Biochemist: This site on the copper resistance protein CopC, from Hyphomicrobiales, mixes greasy, polar and charged side chains across its strands, beside a hydrophobic helical stretch. How does a minibinder cover such a surface without burying polar groups unpaired?

The target is: MMKQVMMAGLIAGLLTGAARAHGETRMTTPADGATLDSAPETIELRFAEPSRVLNVQMAHRAGGANHTAKLDLPTRAPVETLVLEPDFMGAGAYRFSYRALGTDGHVMTGSFSFTVSGE

The starting binder is: DDDDPEEAAEAAFDLVFDLANEVEFAEFFGEPLDDDARRRLFRYYYYRLLRLYRYLRRRFGGRVGRAIARYFEDFLAALRRFLYAQ

Structural biologist: Every structure and binding outcome here comes from computation rather than measurement. Each mutant is built on, and compared with, the current lead.

Biochemist: Take F13->Y + F25->L + D35->Q. In binder helix 1, F13 touches target L54 and V107, and F25 covers target Q57, M58, A59, T68 and S97. D35 in helix 2 has no steady partner. Is the binder improved?

Structural biologist: It appears not; predicted binding worsens. No reliable pose emerges, so contacts cannot tell us which substitution is responsible.

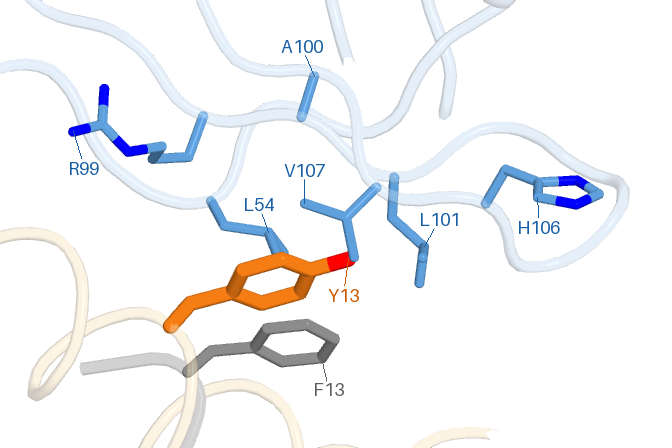
F13->Y is overlaid on the earlier pose near target L54 and V107, with the old side chain gray, the new one orange and target residues blue. The close-ups each come from a single predicted structure, whose polar contacts are dashed; the discussion ignores those that don't recur across predictions.

Biochemist: Binder N21, in helix 1, hydrogen-bonds to target Q57, S97 and R99. Does N21->L render the binder less effective?

Structural biologist: No; equally effective, by prediction. Leucine gives up those bonds but still rests against Q57. The pose shifts, and a new salt bridge from binder D14 to target R99 may help compensate.

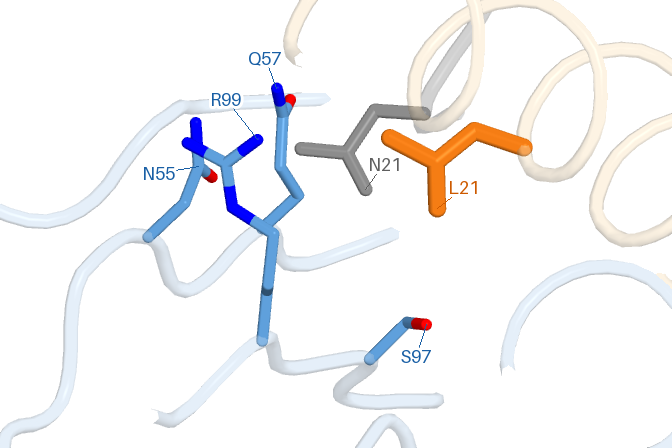
N21->L is shown with target Q57, S97 and R99.

Biochemist: Binder E24 pairs with target R95 and hydrogen-bonds to S111. Is binding lost with E24->D?

Structural biologist: No, it's predicted to be preserved. In a shifted pose, the shorter acid loses S111 but keeps the salt bridge, which may be the more useful contact.

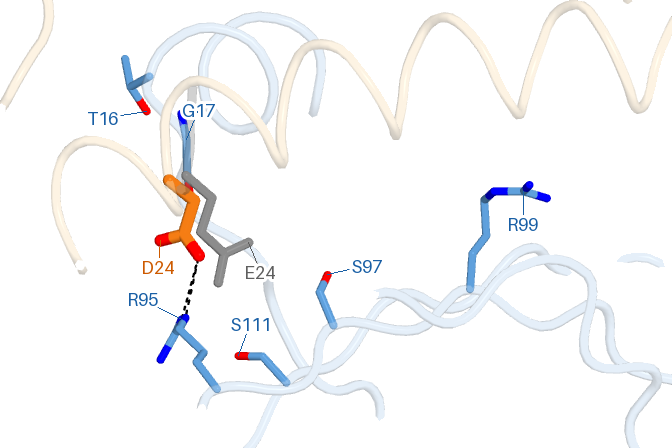
E24->D is shown with target R95 and S111.

Biochemist: A67, in binder helix 3, makes no lasting contact. Is the binder improved by A67->N?

Structural biologist: It appears so, with a large predicted gain. Asparagine hydrogen-bonds to the target's D104 backbone and H106 and lies against G105, so its amide probably anchors a loop that alanine could not engage. Binder E6 and E10 also gain salt bridges to target R52. This becomes the current lead.

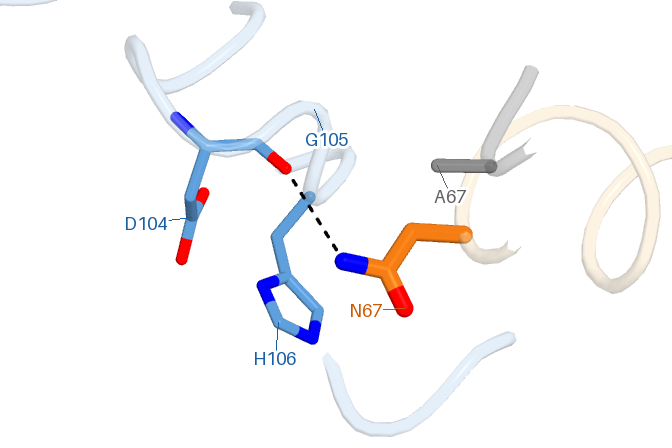
A67->N is shown with target D104, G105 and H106.

Biochemist: Binder E10 pairs with target R52 and R76, A20 touches target L15, and F82 in helix 3 meets target M7 and A8. Does E10->D + A20->T + F82->Y make the binder less effective?

Structural biologist: No, more effective in the prediction, and all three carry forward. D10 keeps both salt bridges, T20 keeps L15 and Y82 keeps M7. Binder V64 now reaches target D104, while N67 loses its bond to target H106. These small changes don't clearly explain the gain.

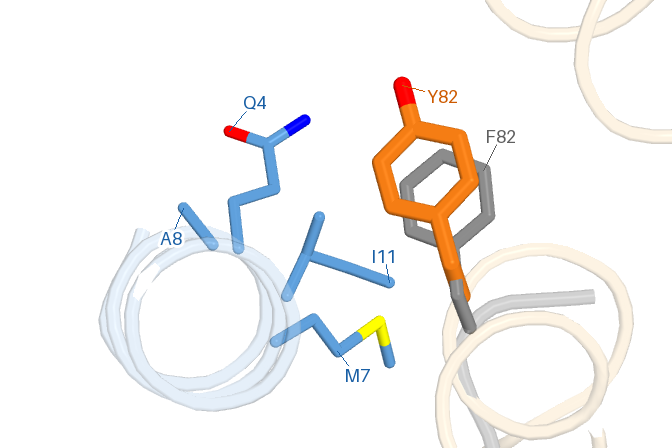
F82->Y is shown with target M7, A8 and I11.

Biochemist: Binder F28 nestles among target A59, H60, R61, A93, Y94 and R95. D18 only grazes target Q57 and K70, as loop residue E31 does target N66. Is binding lost with D18->Q + F28->M + E31->F?

Structural biologist: Yes, predicted binding declines sharply. The pose shifts, M28 meets just target A93 and S113, and Q18 and F31 find no steady partner. Losing the ring is a plausible cause, though it isn't isolated here.

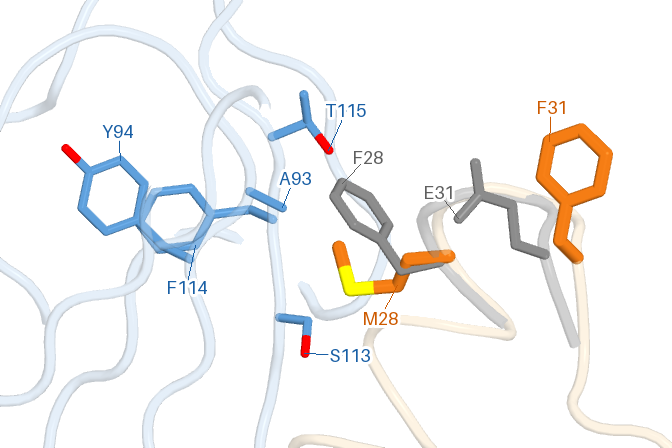
F28->M + E31->F is shown near target A93, Y94 and S113, with the old binder overlaid on the new pose.

Biochemist: V64, in binder helix 3, leans on target D104. Is the binder improved by V64->L?

Structural biologist: It appears not; predicted binding hardly changes. Leucine loses that contact, suggesting that a greasy touch on this acidic residue contributes little.

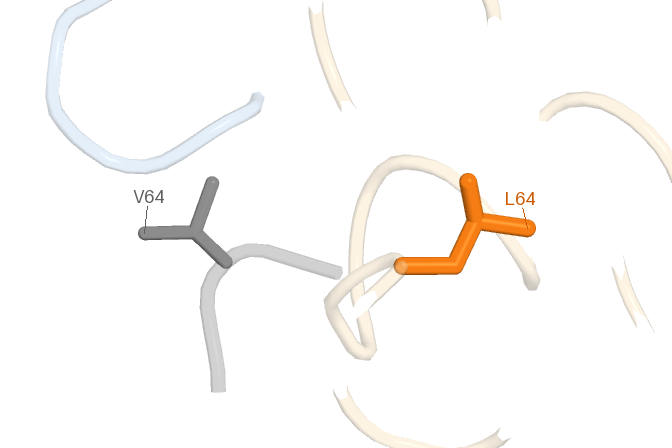
V64->L is shown with the old binder overlaid on the new pose and no target residue near enough to draw.

Biochemist: Binder E6 lies against target R52 and L101, D10 pairs with target R52 and R76, and L79 brushes target I11. Does E6->Q + D10->S + L79->Y render the binder less effective?

Structural biologist: Yes, far less effective, as modelled. None of the new residues holds a contact. Removing both negative charges beside the arginines probably hurts, although the bulkier Y79 may share the blame.

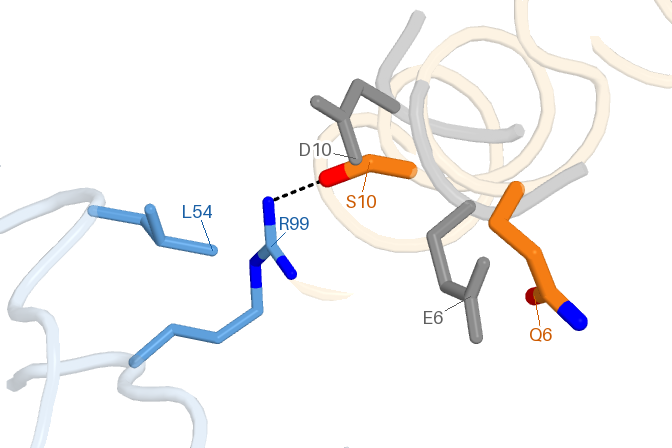
E6->Q + D10->S is shown near target L54 and R99, with the old binder overlaid on the new pose.

Biochemist: Binder F13 touches target L54 and V107, E24 engages target R95 and S111, and Y71 in helix 3 also meets V107. Is binding lost with F13->Y + E24->A + Y71->R?

Structural biologist: Yes, computed binding declines. Y13 trades L54 for target R99, A24 scarcely reaches R95, and R71 only skims the target around L14 and L15. The lost charge pair and reduced aromatic cover could both matter.

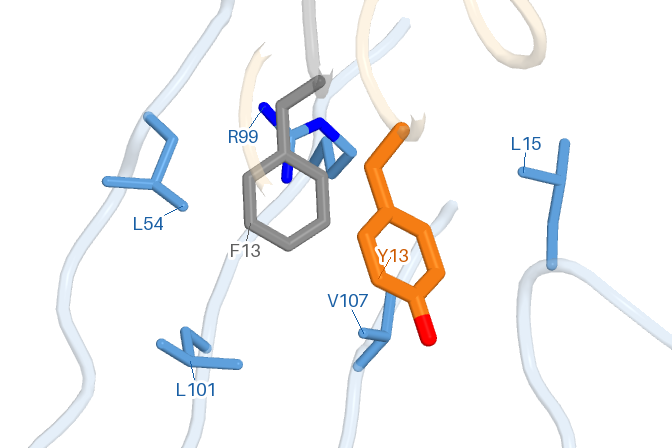
F13->Y is shown with target L54, R99 and V107.

Biochemist: F75, in binder helix 3, rests on target L15. Is the binder improved by F75->Y?

Structural biologist: It appears not; predicted binding worsens. Tyrosine still touches L15, so the contacts explain little. Its hydroxyl may be poorly accommodated beside the target's leucines.

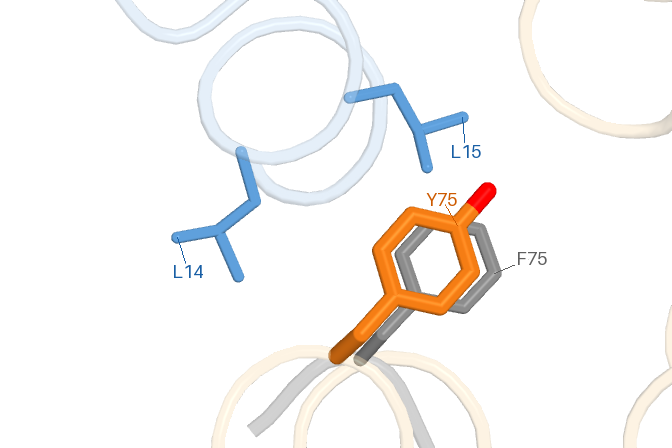
F75->Y is shown with target L14 and L15.

Biochemist: F17, in binder helix 1, lies over target N55 and R99. Does F17->S make the binder less effective?

Structural biologist: No, it's predicted to be more effective. Serine hydrogen-bonds to both, and binder D18 and Y71 gain bonds to target Q57 and R99, respectively. A small hydroxyl group seems to suit this polar patch better than a greasy ring. S17 joins the current lead.

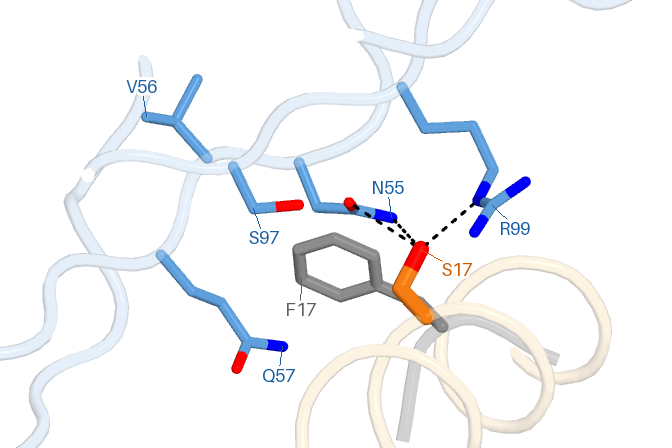
F17->S is shown with target N55, Q57 and R99.

Biochemist: Binder F25 still covers target Q57, M58, A59, T68 and S97. Is binding lost with F25->M?

Structural biologist: Yes, modelled binding falls steeply. The pose moves, and methionine touches only target A59 and R61. A flexible chain apparently cannot replace a broad, flat ring across these strands.

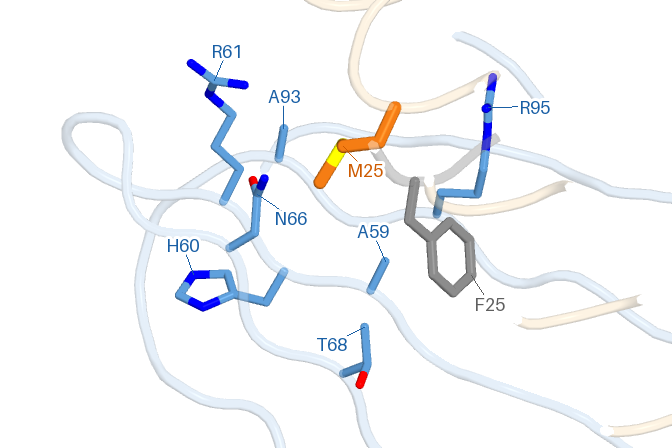
F25->M is shown with target A59, R61 and T68.

Biochemist: Binder V23 touches target M7, F25 spans those strands, and R39 in helix 2 grazes target M2. Is the binder improved by V23->K + F25->M + R39->K?

Structural biologist: It appears not; predicted binding worsens greatly, with no dependable pose. F25->M is damaging alone and may suffice to explain this, so the lysines can't be judged.

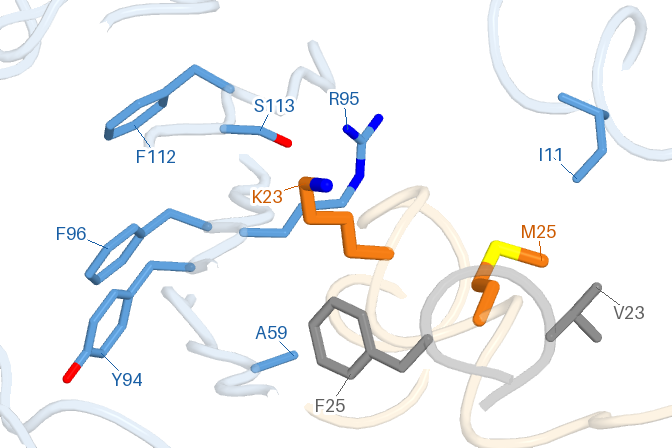
V23->K + F25->M is overlaid on the earlier pose near target I11, A59 and R95.

Biochemist: Binder D35 has no regular partner on the target. Does D35->E render the binder less effective?

Structural biologist: No; about equally effective, by prediction. Glutamate keeps the charge and just brushes target Q4, probably too peripheral a contact to matter.

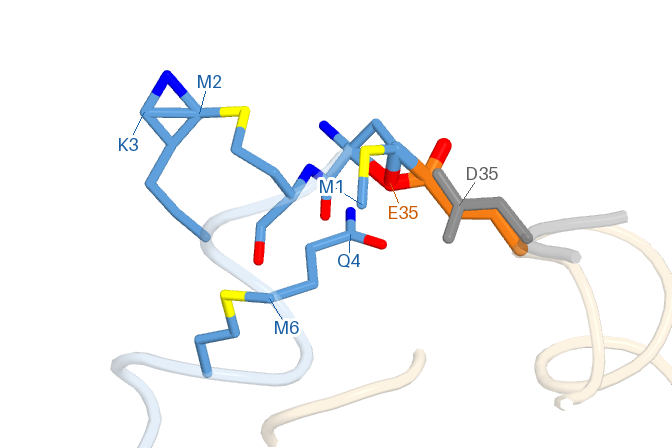
D35->E is shown with target M2, K3 and Q4.

Biochemist: Binder F28 sits among target A59, R61, A93, Y94 and R95, with a backbone hydrogen bond to R61. Is binding lost with F28->Q?

Structural biologist: Yes, predicted binding drops heavily. Glutamine retains only a glancing contact with A93, the pose shifts, and binder D10 leaves target R52 and R76. The ring likely helps hold all of helix 1 in register.

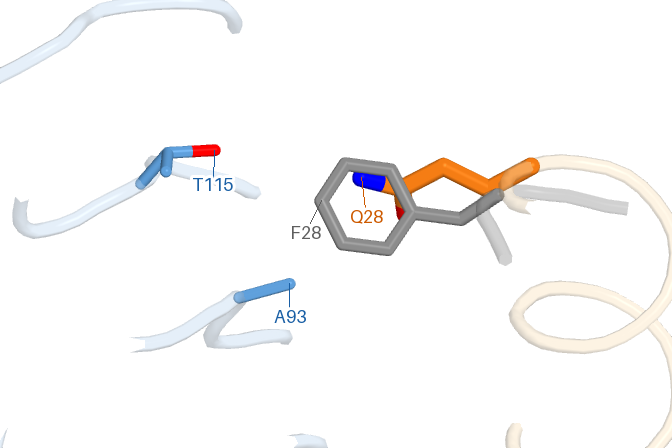
F28->Q is shown near target A93 and T115, with the old binder overlaid on the new pose.

Biochemist: Binder F42, in helix 2, touches target L10, F75 now rests on target L14, and terminal Q86 skims target M2. Is the binder improved by F42->M + F75->L + Q86->L?

Structural biologist: It appears not; computed binding is far worse. In a shifted pose, M42 meets target I11, L75 meets target L14 and L15, and L86 holds nothing. Shape may matter here as well as greasiness, but the substitutions can't be separated.

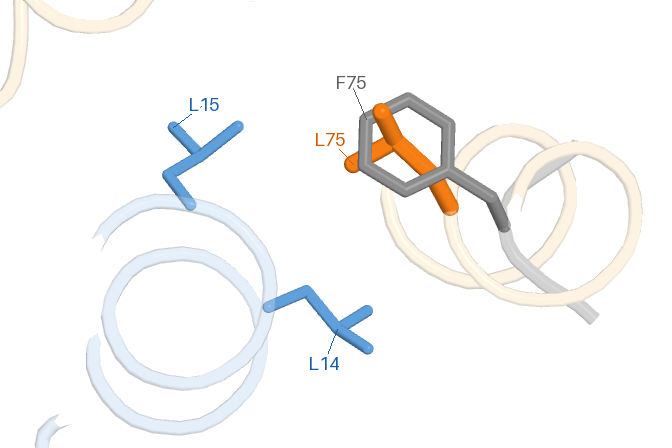
F75->L is shown with target L14 and L15.

Biochemist: Binder D10 pairs with target R52 and R76, F28 occupies the patch around target A59 and Y94, and R39 grazes target M2. Does D10->G + F28->V + R39->W make the binder less effective?

Structural biologist: Yes, much less effective in the prediction. The pose shifts, and none of the three keeps a steady contact. Helix 1 probably suffers from losing anchors near both ends, and glycine may also loosen the helix.

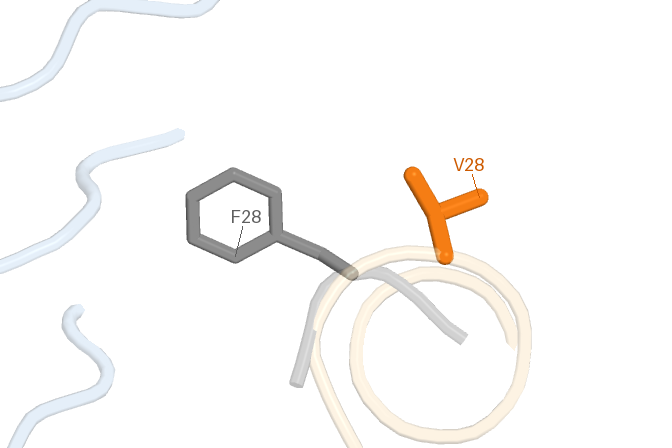
F28->V is shown with the old binder overlaid on the new pose and no target residue near enough to draw.

Biochemist: Binder D35 lacks a steady contact, N67 bonds to the backbone of target D104 and touches G105, and F75 meets target L14. Is binding lost with D35->E + N67->Y + F75->W?

Structural biologist: Yes, predicted binding declines. E35 pairs with target K3 and W75 keeps L14, while Y67 lies against target L101 and G105 without the backbone bond. Since D35->E alone is neutral, that missing bond or the larger rings are likelier causes.

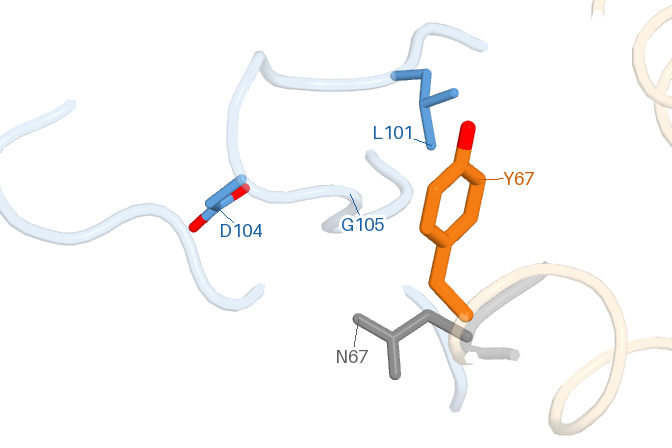
N67->Y is shown with target L101, D104 and G105.

Biochemist: Which design comes out best overall?

Structural biologist: The one carrying E10->D + F17->S + A20->T + A67->N + F82->Y. It is predicted to bind far better than the start, with a confidently modelled interface.

Its sequence is: DDDDPEEAADAAFDLVSDLTNEVEFAEFFGEPLDDDARRRLFRYYYYRLLRLYRYLRRRFGGRVGRNIARYFEDFLAALRRYLYAQ

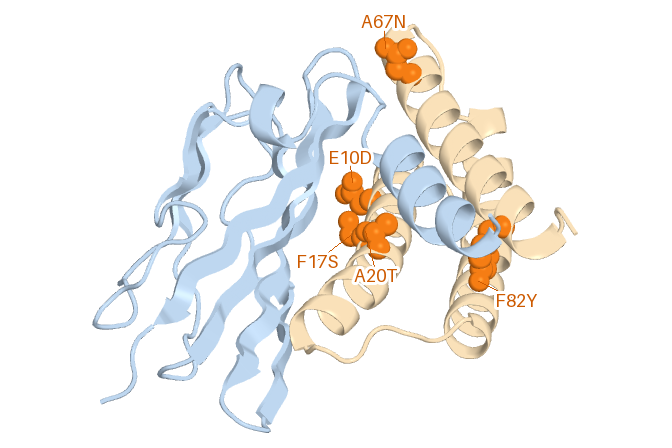
The whole final complex is shown with the target pale blue, the binder pale orange and side chains that differ from the start as orange spheres.

Biochemist: So what does this target want from a binder?

Structural biologist: The predictions favor phenylalanine at binder positions 25 and 28, spread over the strands around target A59. They favor small hydrogen-bonding side chains where the target is polar: serine at 17 for target N55 and R99, and asparagine at 67 for the backbone of target D104. Acids at 6 and 10, facing target R52 and R76, also look useful, though that evidence comes from combined substitutions. Against the target's helix, they favor keeping phenylalanine at 75 and perhaps 42.

There is more latitude at binder positions 21, 24, 35 and 64, each of which tolerates a substitution, although the tolerated ones at 24 and 35 keep the negative charge. The predictions argue against replacing the rings at 25 and 28 with flexible or polar chains, adding a hydroxyl at 75 and, less certainly, removing the acids that face the target's arginines.